The target is a putative transcriptional regulator from Nitrososphaerota, and the binder is an antibody Fv with a heavy and a light chain. The site poses a mixed chemical problem: greasy and aromatic surface lies beside lysines, an acid and uncharged polar groups, so a binder must bury the first without stranding the second. All structures and binding effects here are computed, not measured, and would need confirmation by experiment.

Target sequence: MNRKERRGKLEIYYDVLTAIKNESTNIGVIKPTRLQYGSNLSYDKLTNYLHDLKQKEMVMKNGGIKILERGREFMEEYCNIRKQIKKLGLEFT

Starting binder, heavy then light chain: VH: QVQLKQSGPGLVQPSQSLSITCTVSGFTDTNNLIHWVRQSPGKGLEWLGLILLDGLPYYSPAFISRLSISEDNSKSQVFFKMNSLQADDTAIYFCARAVLLGEKYDMVYWGQGTSVTVSS VL: DIVMTQSQKFMSTTVGDRVSITCKASQNANNYLAWYQQKPGQSPKLLIYSISNRHTGVPDRFTGSGSGTDFTLTISNMQSEDLADYFCQQHDGTPTYTFGGGTKLEIK

The predicted pose of the binder on its target:
Amino acid sequence: MNRKERRGKLEIYYDVLTAIKNESTNIGVIKPTRLQYGSNLSYDKLTNYLHDLKQKEMVMKNGGIKILERGREFMEEYCNIRKQIKKLGLEFT
Amino acid sequence: QVQLKQSGPGLVQPSQSLSITCTVSGFTDTNNLIHWVRQSPGKGLEWLGLILLDGLPYYSPAFISRLSISEDNSKSQVFFKMNSLQADDTAIYFCARAVLLGEKYDMVYWGQGTSVTVSS
Amino acid sequence: DIVMTQSQKFMSTTVGDRVSITCKASQNANNYLAWYQQKPGQSPKLLIYSISNRHTGVPDRFTGSGSGTDFTLTISNMQSEDLADYFCQQHDGTPTYTFGGGTKLEIK
Repeated sequence: MNRKERRGKLEIYYDVLTAIKNESTNIGVIKPTRLQYGSNLSYDKLTNYLHDLKQKEMVMKNGGIKILERGREFMEEYCNIRKQIKKLGLEFT
Repeated sequence: QVQLKQSGPGLVQPSQSLSITCTVSGFTDTNNLIHWVRQSPGKGLEWLGLILLDGLPYYSPAFISRLSISEDNSKSQVFFKMNSLQADDTAIYFCARAVLLGEKYDMVYWGQGTSVTVSS
Repeated sequence: DIVMTQSQKFMSTTVGDRVSITCKASQNANNYLAWYQQKPGQSPKLLIYSISNRHTGVPDRFTGSGSGTDFTLTISNMQSEDLADYFCQQHDGTPTYTFGGGTKLEIK
């Protein structure tokens, strides 16, 4: 049962934000093809999740892509929740 | 209601640059997913590139060396610039806004087009 | 890149007839193909998305079908206002968008 399921929506949010964070350490312009690779999403899915994250005020509204405080808070809380679930002997699947 | 209005010059001399502004109105969100497509008698419809989420452009490989797409989301404007125009760049240039339909983005709203003639 | 081929550049028909416009892709772009209509002096208008779904406001006489690399736009009960150019279009998830060469539909 249960082995290789699709990522849940929260995990995808986390993966997109992580891809943005990783690319933000590079000099120059963030390339959308690198965000696709880092998040393992097609163009259409990446575009949809970026729009959703922008509407949730987790990433920059204007002048490029930057993770906002609300996005950083989500990333931290998501990691904490996964740790607590693992501590109980459960898994995300 | 939803409108894309294009501005820019219609007559360009060889080797000069083309600049077109696409102004988007009638949407409640600020997510401008704008494509650029041109149409010429000899080549039909050609996709040139797009811009998503405040400055993330994709360019067609055929145009990447001379094309720049940018935006000012606060004014709902997208800027198209293409350098080094030649006679075979004579075409009607369109901007178009894509919308998610099912699982894919399709170009639903189109500007009126900017007819560009490159005179020799 | 995917090459989209519409082998018929011109098609003549009469009001009330059934017309089929074909489009062939050079490779399978998995469940994505769109059809656009363009009337003289106007911008393209989306008719069909994702092979067979009519966009809002498109009359039900327009039907999209096909799979793999072979696709068809069918117009049943042709009307005079259907005089236009018709283009197929695909992209492959790395957003290189590719259009067919178009089919001009004329009423005799």

Residues are numbered sequentially along each chain. The site is mostly helical, with Tyr43, Asp44, Thr47, His51 and Lys54 near its middle and loop residues such as Ile30, Lys61 and Ile65 at its edges. In the starting model, heavy Asp54 forms a salt bridge with target Lys54, heavy Lys104 forms one with target Asp44, and heavy Tyr58 and light Tyr97 lie against target Tyr43. Each step below is compared with the template, meaning the best design so far.

## Step 1: heavy p.Leu33Tyr and p.Leu100Ile

In CDR-H1, Leu33 rests against target Thr47. In CDR-H3, Leu100 only grazes target Asn48. The step replaces both.

Predicted binding strength for the double variant seems lower than for the template, which stays unchanged. The model does not settle on a dependable placement, so no new contacts can be read. Tyrosine's extra bulk at position 33 may be hard to fit, but the paired mutations cannot be separated.

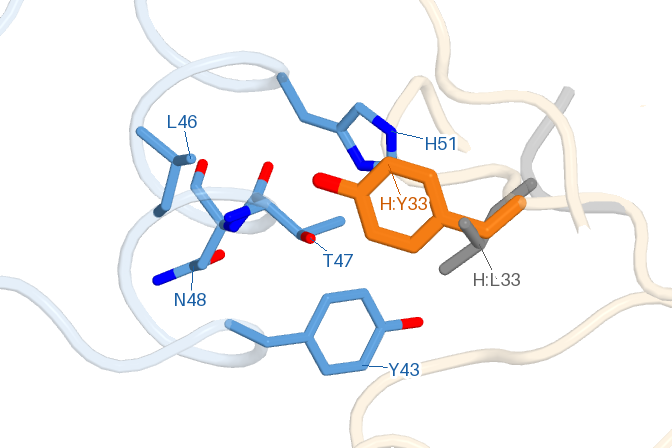
Heavy p.Leu33Tyr laid onto the earlier design's pose, with the old side chain in gray, the new one in orange and target Tyr43, Leu46, Thr47, Asn48 and His51 in blue. These views use one predicted model apiece and draw its polar contacts as dashes; some don't hold up in repeat predictions, and the text doesn't count them.

## Step 2: heavy p.Pro57Ala

Pro57, in CDR-H2, makes only slight contact with target Pro32.

For binding to the target, p.Pro57Ala is predicted to be beneficial, and it enters the template. Ala57 touches Pro32 as lightly as before. The changes lie nearby: the Leu52 backbone gains a hydrogen bond to target His51 and Leu56 now packs against Pro32, while Asp54 loses its salt bridge with Lys54. Alanine restricts the backbone less than proline, which may let the loop settle differently.

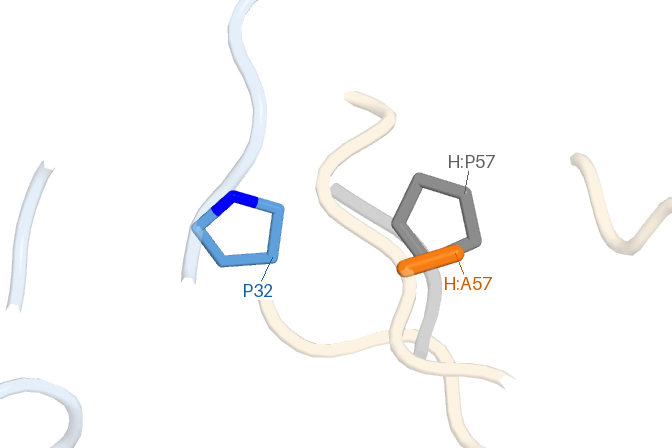
Heavy p.Pro57Ala beside target Pro32.

## Step 3: heavy p.Gly102Asn and light p.His91Arg

Heavy Gly102, in CDR-H3, has no lasting contact with the target. Light His91, in CDR-L3, packs against target Tyr43.

Together, these mutations are predicted to weaken binding to the target greatly, and the template is kept. The modelled complex is too uncertain to show what either new residue touches. Both side chains are larger than those they replace, and arginine is also charged, so crowding near Tyr43 is a plausible cause. The two shares remain unknown.

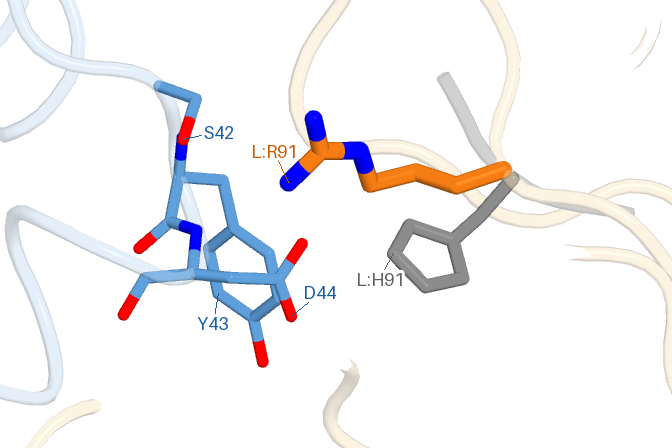
Light p.His91Arg laid onto the earlier design's pose, near target Ser42, Tyr43 and Asp44.

## Step 4: heavy p.Asn31Ser and light p.Pro95Tyr

Heavy Asn31, in CDR-H1, packs against target His51 and hydrogen-bonds to Lys54. Light Pro95, in CDR-L3, lies against target Tyr43.

Introduced into this binder together, the two mutations are a large predicted setback for binding, so the template stands. Again, no trustworthy arrangement emerges from the model. Tyrosine is much bulkier than proline and may not fit in the space beside Tyr43, though the serine could also contribute.

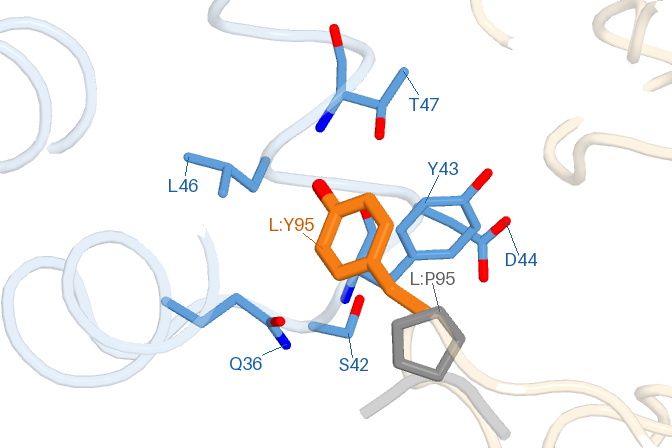
Light p.Pro95Tyr laid onto the earlier design's pose, near target Gln36, Ser42, Tyr43, Asp44, Leu46 and Thr47.

## Step 5: heavy p.Leu50Phe and p.Leu53Tyr

Both residues belong to CDR-H2. Leu50 packs against target Tyr43, and Leu53 against target Leu50.

In the event of this double mutation, affinity for the target will probably decrease sharply. The template does not change. The new contacts cannot be assigned with any confidence. Two larger aromatic rings replace two leucines, so a poor fit is a reasonable inference, but not one that can be pinned on either position.

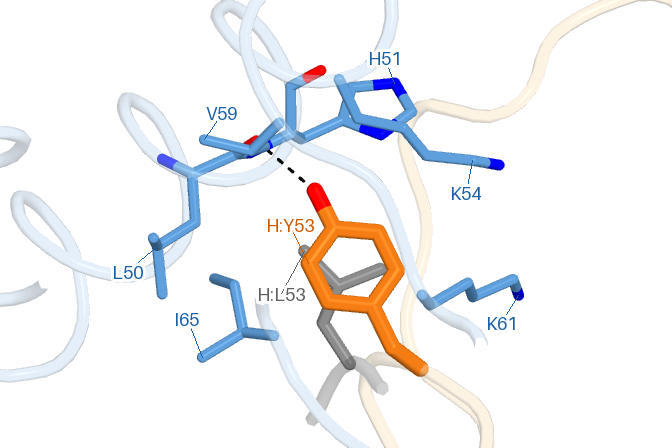
Heavy p.Leu53Tyr near target Leu50, His51, Lys54, Val59, Lys61 and Ile65.

## Step 6: heavy p.Tyr105Asp

Tyr105, in CDR-H3, packs against target Asp44 and Thr47, and its backbone hydrogen-bonds to Asp44.

Consider p.Tyr105Asp on its own: it is predicted to hurt binding to the target, and the template keeps its tyrosine. Asp105 merely brushes Thr47. Heavy Leu53 gains packing on Ile65 and light Tyr97 a hydrogen bond to Tyr43, but the Leu52 backbone bond to His51 and Tyr58's packing on Thr33 disappear. The likely reason is the loss of a broad aromatic side chain, with a negative charge placed near acidic Asp44.

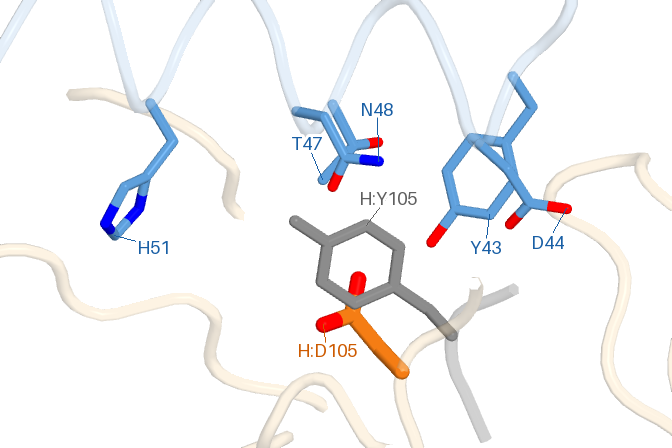
Heavy p.Tyr105Asp near target Tyr43, Asp44, Thr47, Asn48 and His51.

## Step 7: heavy p.Thr30Asp and p.Gly55Pro

Thr30, in CDR-H1, hydrogen-bonds to target Lys54. Gly55, in CDR-H2, makes marginal contact with target Lys61.

Predicted binding strength for the double variant seems higher than for the template, and both mutations are carried forward. Asp30 now forms a salt bridge with Lys54 as well as a backbone hydrogen bond to it, while Pro55 packs against Val29 and Gly64. Elsewhere, heavy Lys104 pairs with Asp44. Opposite charge at position 30 and added nonpolar surface at 55 could each help; this step does not divide the credit.

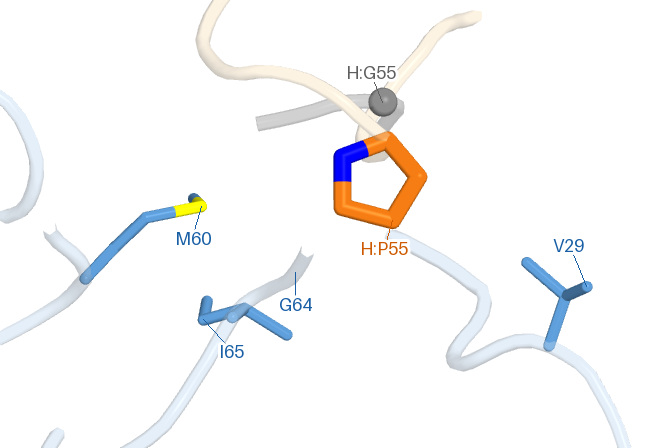
Heavy p.Gly55Pro near target Val29, Met60, Gly64 and Ile65.

## Step 8: heavy p.Tyr58Ile and p.Glu103Asn

Tyr58, in CDR-H2, packs against target Pro32, Thr33, Gln36 and Tyr43 and hydrogen-bonds to Gln36. Glu103, in CDR-H3, barely reaches target Asp44.

For binding to the target, this pair is predicted to be very harmful, and the template is retained. No reliable pose is available for comparison. Isoleucine has neither the aromatic ring nor the hydroxyl of tyrosine, which may explain much of the loss, although Asn103 is not ruled out.

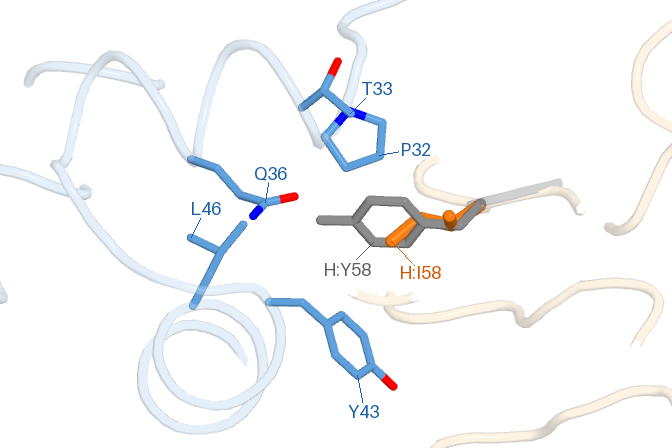
Heavy p.Tyr58Ile laid onto the earlier design's pose, near target Pro32, Thr33, Gln36, Tyr43 and Leu46.

## Step 9: heavy p.Leu52Val and light p.Tyr97Thr

Heavy Leu52, in CDR-H2, packs against target Thr47 and Leu50. Light Tyr97, in CDR-L3, packs against target Tyr43.

The combination is predicted to weaken binding to the target strongly, so neither mutation is kept. Val52 still packs on Thr47 and gains a backbone hydrogen bond to His51, but Thr97 has no stable target contact. Light His91 also loses its hydrogen bond to Asp44. Loss of the aromatic ring at light 97 is a likely contributor, though the pair leaves this unproven.

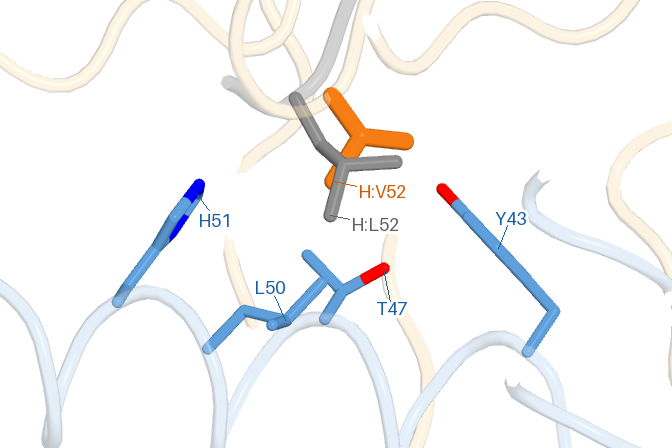
Heavy p.Leu52Val near target Tyr43, Thr47, Leu50 and His51.

## Step 10: heavy p.Leu33Asp

Leu33 now packs against target Thr47 and His51.

Introduced into this binder, p.Leu33Asp is a predicted improvement for binding, and it joins the template. Asp33 hydrogen-bonds to His51. Heavy His35 also gains a hydrogen bond to Tyr43, framework Asn73 gains one to Asn62, and Tyr105 packs on Tyr43; Leu52 gives up its packing on target Leu50. A polar, acidic side chain probably suits the neighborhood of His51 better than a greasy one.

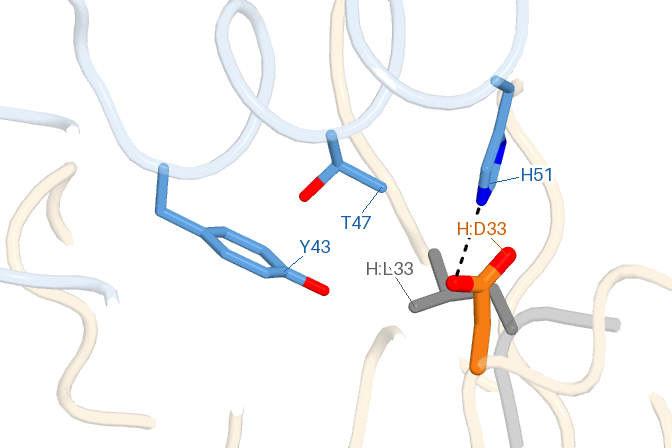
Heavy p.Leu33Asp near target Tyr43, Thr47 and His51.

## Step 11: heavy p.Asp30Thr and p.Leu52Ile

Asp30 holds target Lys54 through a salt bridge, and Leu52 packs against target Thr47.

In the event of both mutations, affinity for the target will probably stay about where it is, and the template is left as it was. Thr30 hydrogen-bonds to Lys54 through both backbone and side chain, and Ile52 still packs on Thr47. Asn31 gains a hydrogen bond to His51 and Pro55 packing on Gly64, while the hydrogen bonds His35 to Tyr43, Asn73 to Asn62 and Tyr105 to His51 are lost. Polar contact with Lys54 may partly stand in for the salt bridge.

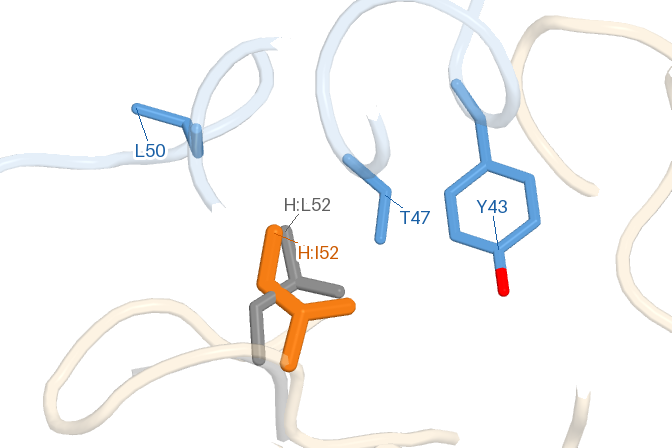
Heavy p.Leu52Ile near target Tyr43, Thr47 and Leu50.

## Step 12: heavy p.Asn31Leu

Asn31 packs against target His51 and hydrogen-bonds to Lys54.

Taken alone, p.Asn31Leu is not predicted to change binding to the target appreciably, and the template keeps asparagine. Leu31 only skims Lys61, and Tyr105 loses its hydrogen bond to His51. In return, Pro55 packs on Gly64 and framework Glu71 forms a salt bridge with Lys61. These gains may offset the lost polar contacts.

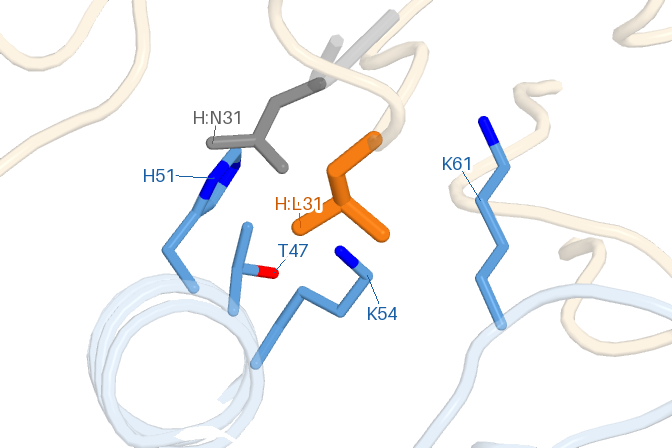
Heavy p.Asn31Leu near target Thr47, His51, Lys54 and Lys61.

## Step 13: light p.Tyr97Asp

Light Tyr97 packs against target Tyr43.

Predicted binding strength for the p.Tyr97Asp variant seems lower than for the template, which remains in place. Asp97 keeps no steady hold on the target. Heavy Pro55 gains packing on Gly64, but His35 loses its hydrogen bond to Tyr43 and Asn73 its bond to Asn62. With a single mutation, the effect belongs to this position: a small acid probably cannot replace an aromatic ring against Tyr43.

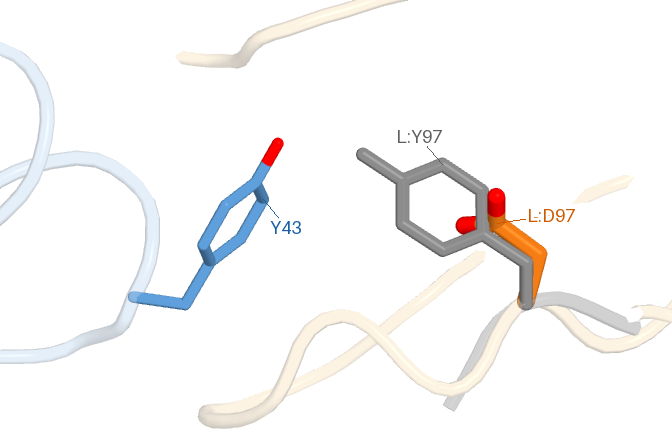
Light p.Tyr97Asp near target Tyr43.

## Step 14: heavy p.Leu50Lys

Leu50 packs against target Tyr43.

For binding to the target, p.Leu50Lys is predicted to be very harmful, and the template is unchanged. Lys50 still packs on Tyr43, and there are gains: Leu52 on target Leu50, Pro55 on Gly64, and a hydrogen bond from light Tyr97 to Tyr43. Against these, Asp33 loses its hydrogen bond to His51, Pro55 its packing on Val29 and Tyr105 its packing on Tyr43. The contacts alone do not account for so large a drop; the cost of placing a charge in a nonpolar spot may add to it.

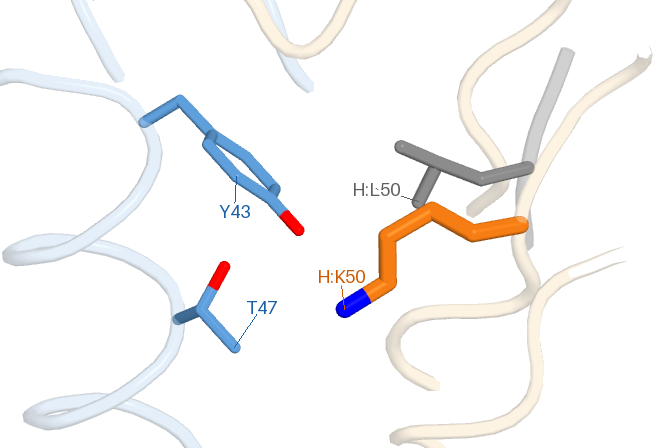
Heavy p.Leu50Lys near target Tyr43 and Thr47.

## Step 15: heavy p.Leu52Ile

Leu52 packs against target Thr47. Here its replacement by isoleucine is made alone.

The mutation is predicted to leave binding to the target about unchanged, and the template keeps leucine. Ile52 preserves the contact with Thr47. Asn31 gains a hydrogen bond to His51, Asp33 packs on His51 and Pro55 on Gly64, whereas Asn73 loses its bond to Asn62 and Tyr105 its contacts with His51. Leucine and isoleucine are alike in size and greasiness, which fits the result.

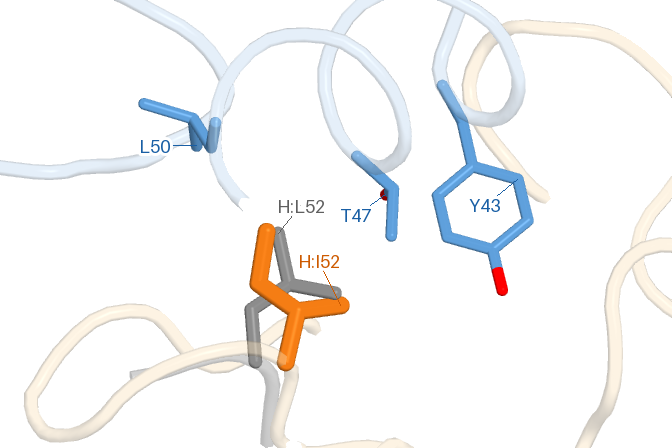
Heavy p.Leu52Ile as a single mutation, near target Tyr43, Thr47 and Leu50.

## Step 16: heavy p.Asp30Thr and p.Asp33Asn

Asp30 forms a salt bridge with target Lys54, and Asp33 hydrogen-bonds to target His51.

Introduced into this binder, the pair is a predicted setback for binding, so both aspartates stay in the template. Thr30 hydrogen-bonds to Lys54, and Asn33 to Tyr43 instead of His51. Tyr105 loses its contacts with His51, and Asn73 its bond to Asn62. Removing two negative charges from a site with a nearby lysine may be costly, but the separate effects are not resolved.

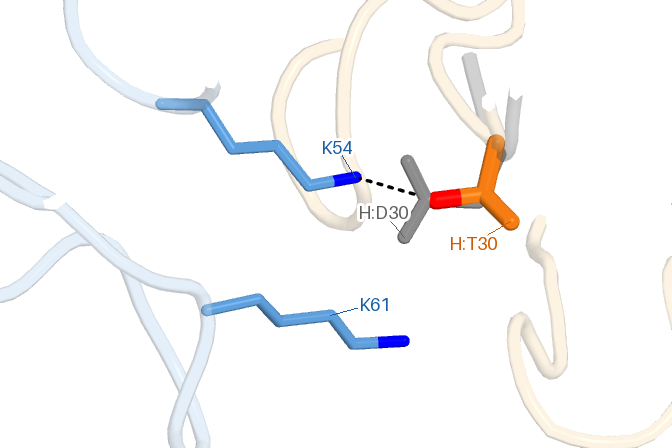
Heavy p.Asp30Thr near target Lys54 and Lys61.

## Step 17: heavy p.Leu53Asn

Leu53, in CDR-H2, now sits at the margin, lightly touching target Lys61 and Ile65.

In the event of p.Leu53Asn, affinity for the target will probably stay put, and the template is not altered. Asn53 packs on Lys54 and hydrogen-bonds to it, and light Tyr97 gains a hydrogen bond to Tyr43. Asn31, however, loses its hydrogen bond to Lys54, and His35 its bond to Tyr43. One polar partner for Lys54 appears to replace another, with little net gain.

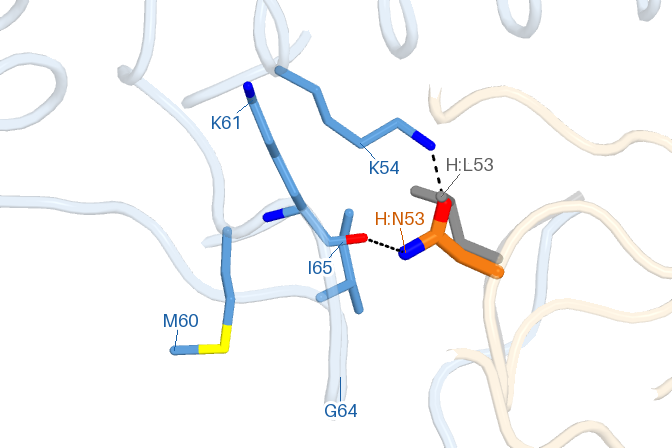
Heavy p.Leu53Asn near target Lys54, Met60, Lys61, Gly64 and Ile65.

## The resulting design

The best design carries heavy p.Thr30Asp, p.Leu33Asp, p.Gly55Pro and p.Pro57Ala; its light chain is unchanged. It is predicted to bind far better than the starting binder, with moderate confidence in the modelled interface.

Final binder, heavy then light chain: VH: QVQLKQSGPGLVQPSQSLSITCTVSGFTDDNNDIHWVRQSPGKGLEWLGLILLDPLAYYSPAFISRLSISEDNSKSQVFFKMNSLQADDTAIYFCARAVLLGEKYDMVYWGQGTSVTVSS VL: DIVMTQSQKFMSTTVGDRVSITCKASQNANNYLAWYQQKPGQSPKLLIYSISNRHTGVPDRFTGSGSGTDFTLTISNMQSEDLADYFCQQHDGTPTYTFGGGTKLEIK

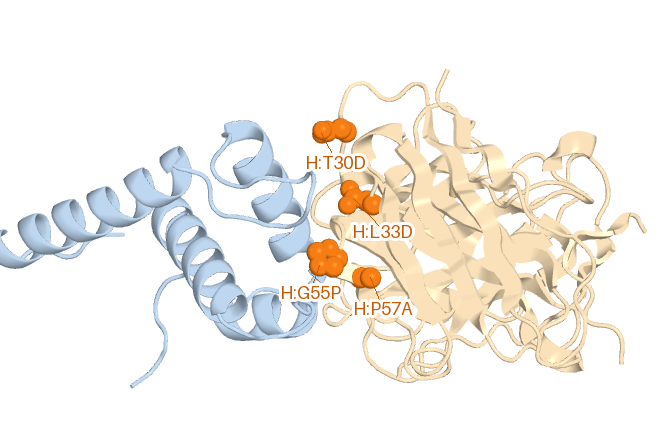
The whole final complex, with the target in pale blue, the binder in pale orange and the side chains that differ from the start as orange spheres.

## What this target wants from a binder

The predictions favor an aromatic and nonpolar grip around target Tyr43. Light Tyr97 is the clearest case, since aspartate alone weakens predicted binding there. Heavy Leu50 should stay nonpolar: lysine is strongly disfavored, and phenylalanine fares badly, though only in a pair. Heavy Tyr105 should remain aromatic rather than acidic. Heavy Tyr58 looks equally valuable, but its only test included a second mutation.

Near target His51 and Lys54, the predictions favor polar or acidic side chains. Aspartate at heavy 33 improves on leucine by itself. Aspartate at heavy 30 suits Lys54, yet threonine may serve nearly as well, and its own contribution is unproven.

Heavy 52 tolerates leucine or isoleucine, while heavy 31 and 53 accept both polar and greasy residues with little predicted change. Alanine is favored over proline at heavy 57; proline at heavy 55 arrived with another mutation, so its share is uncertain.

What to avoid is charge in the greasy contact with Tyr43 and loss of the aromatic residues around it. Extra bulk at heavy 33, 50 and 53 or light 91 and 95 also looks risky, although each of those substitutions was tested only in company.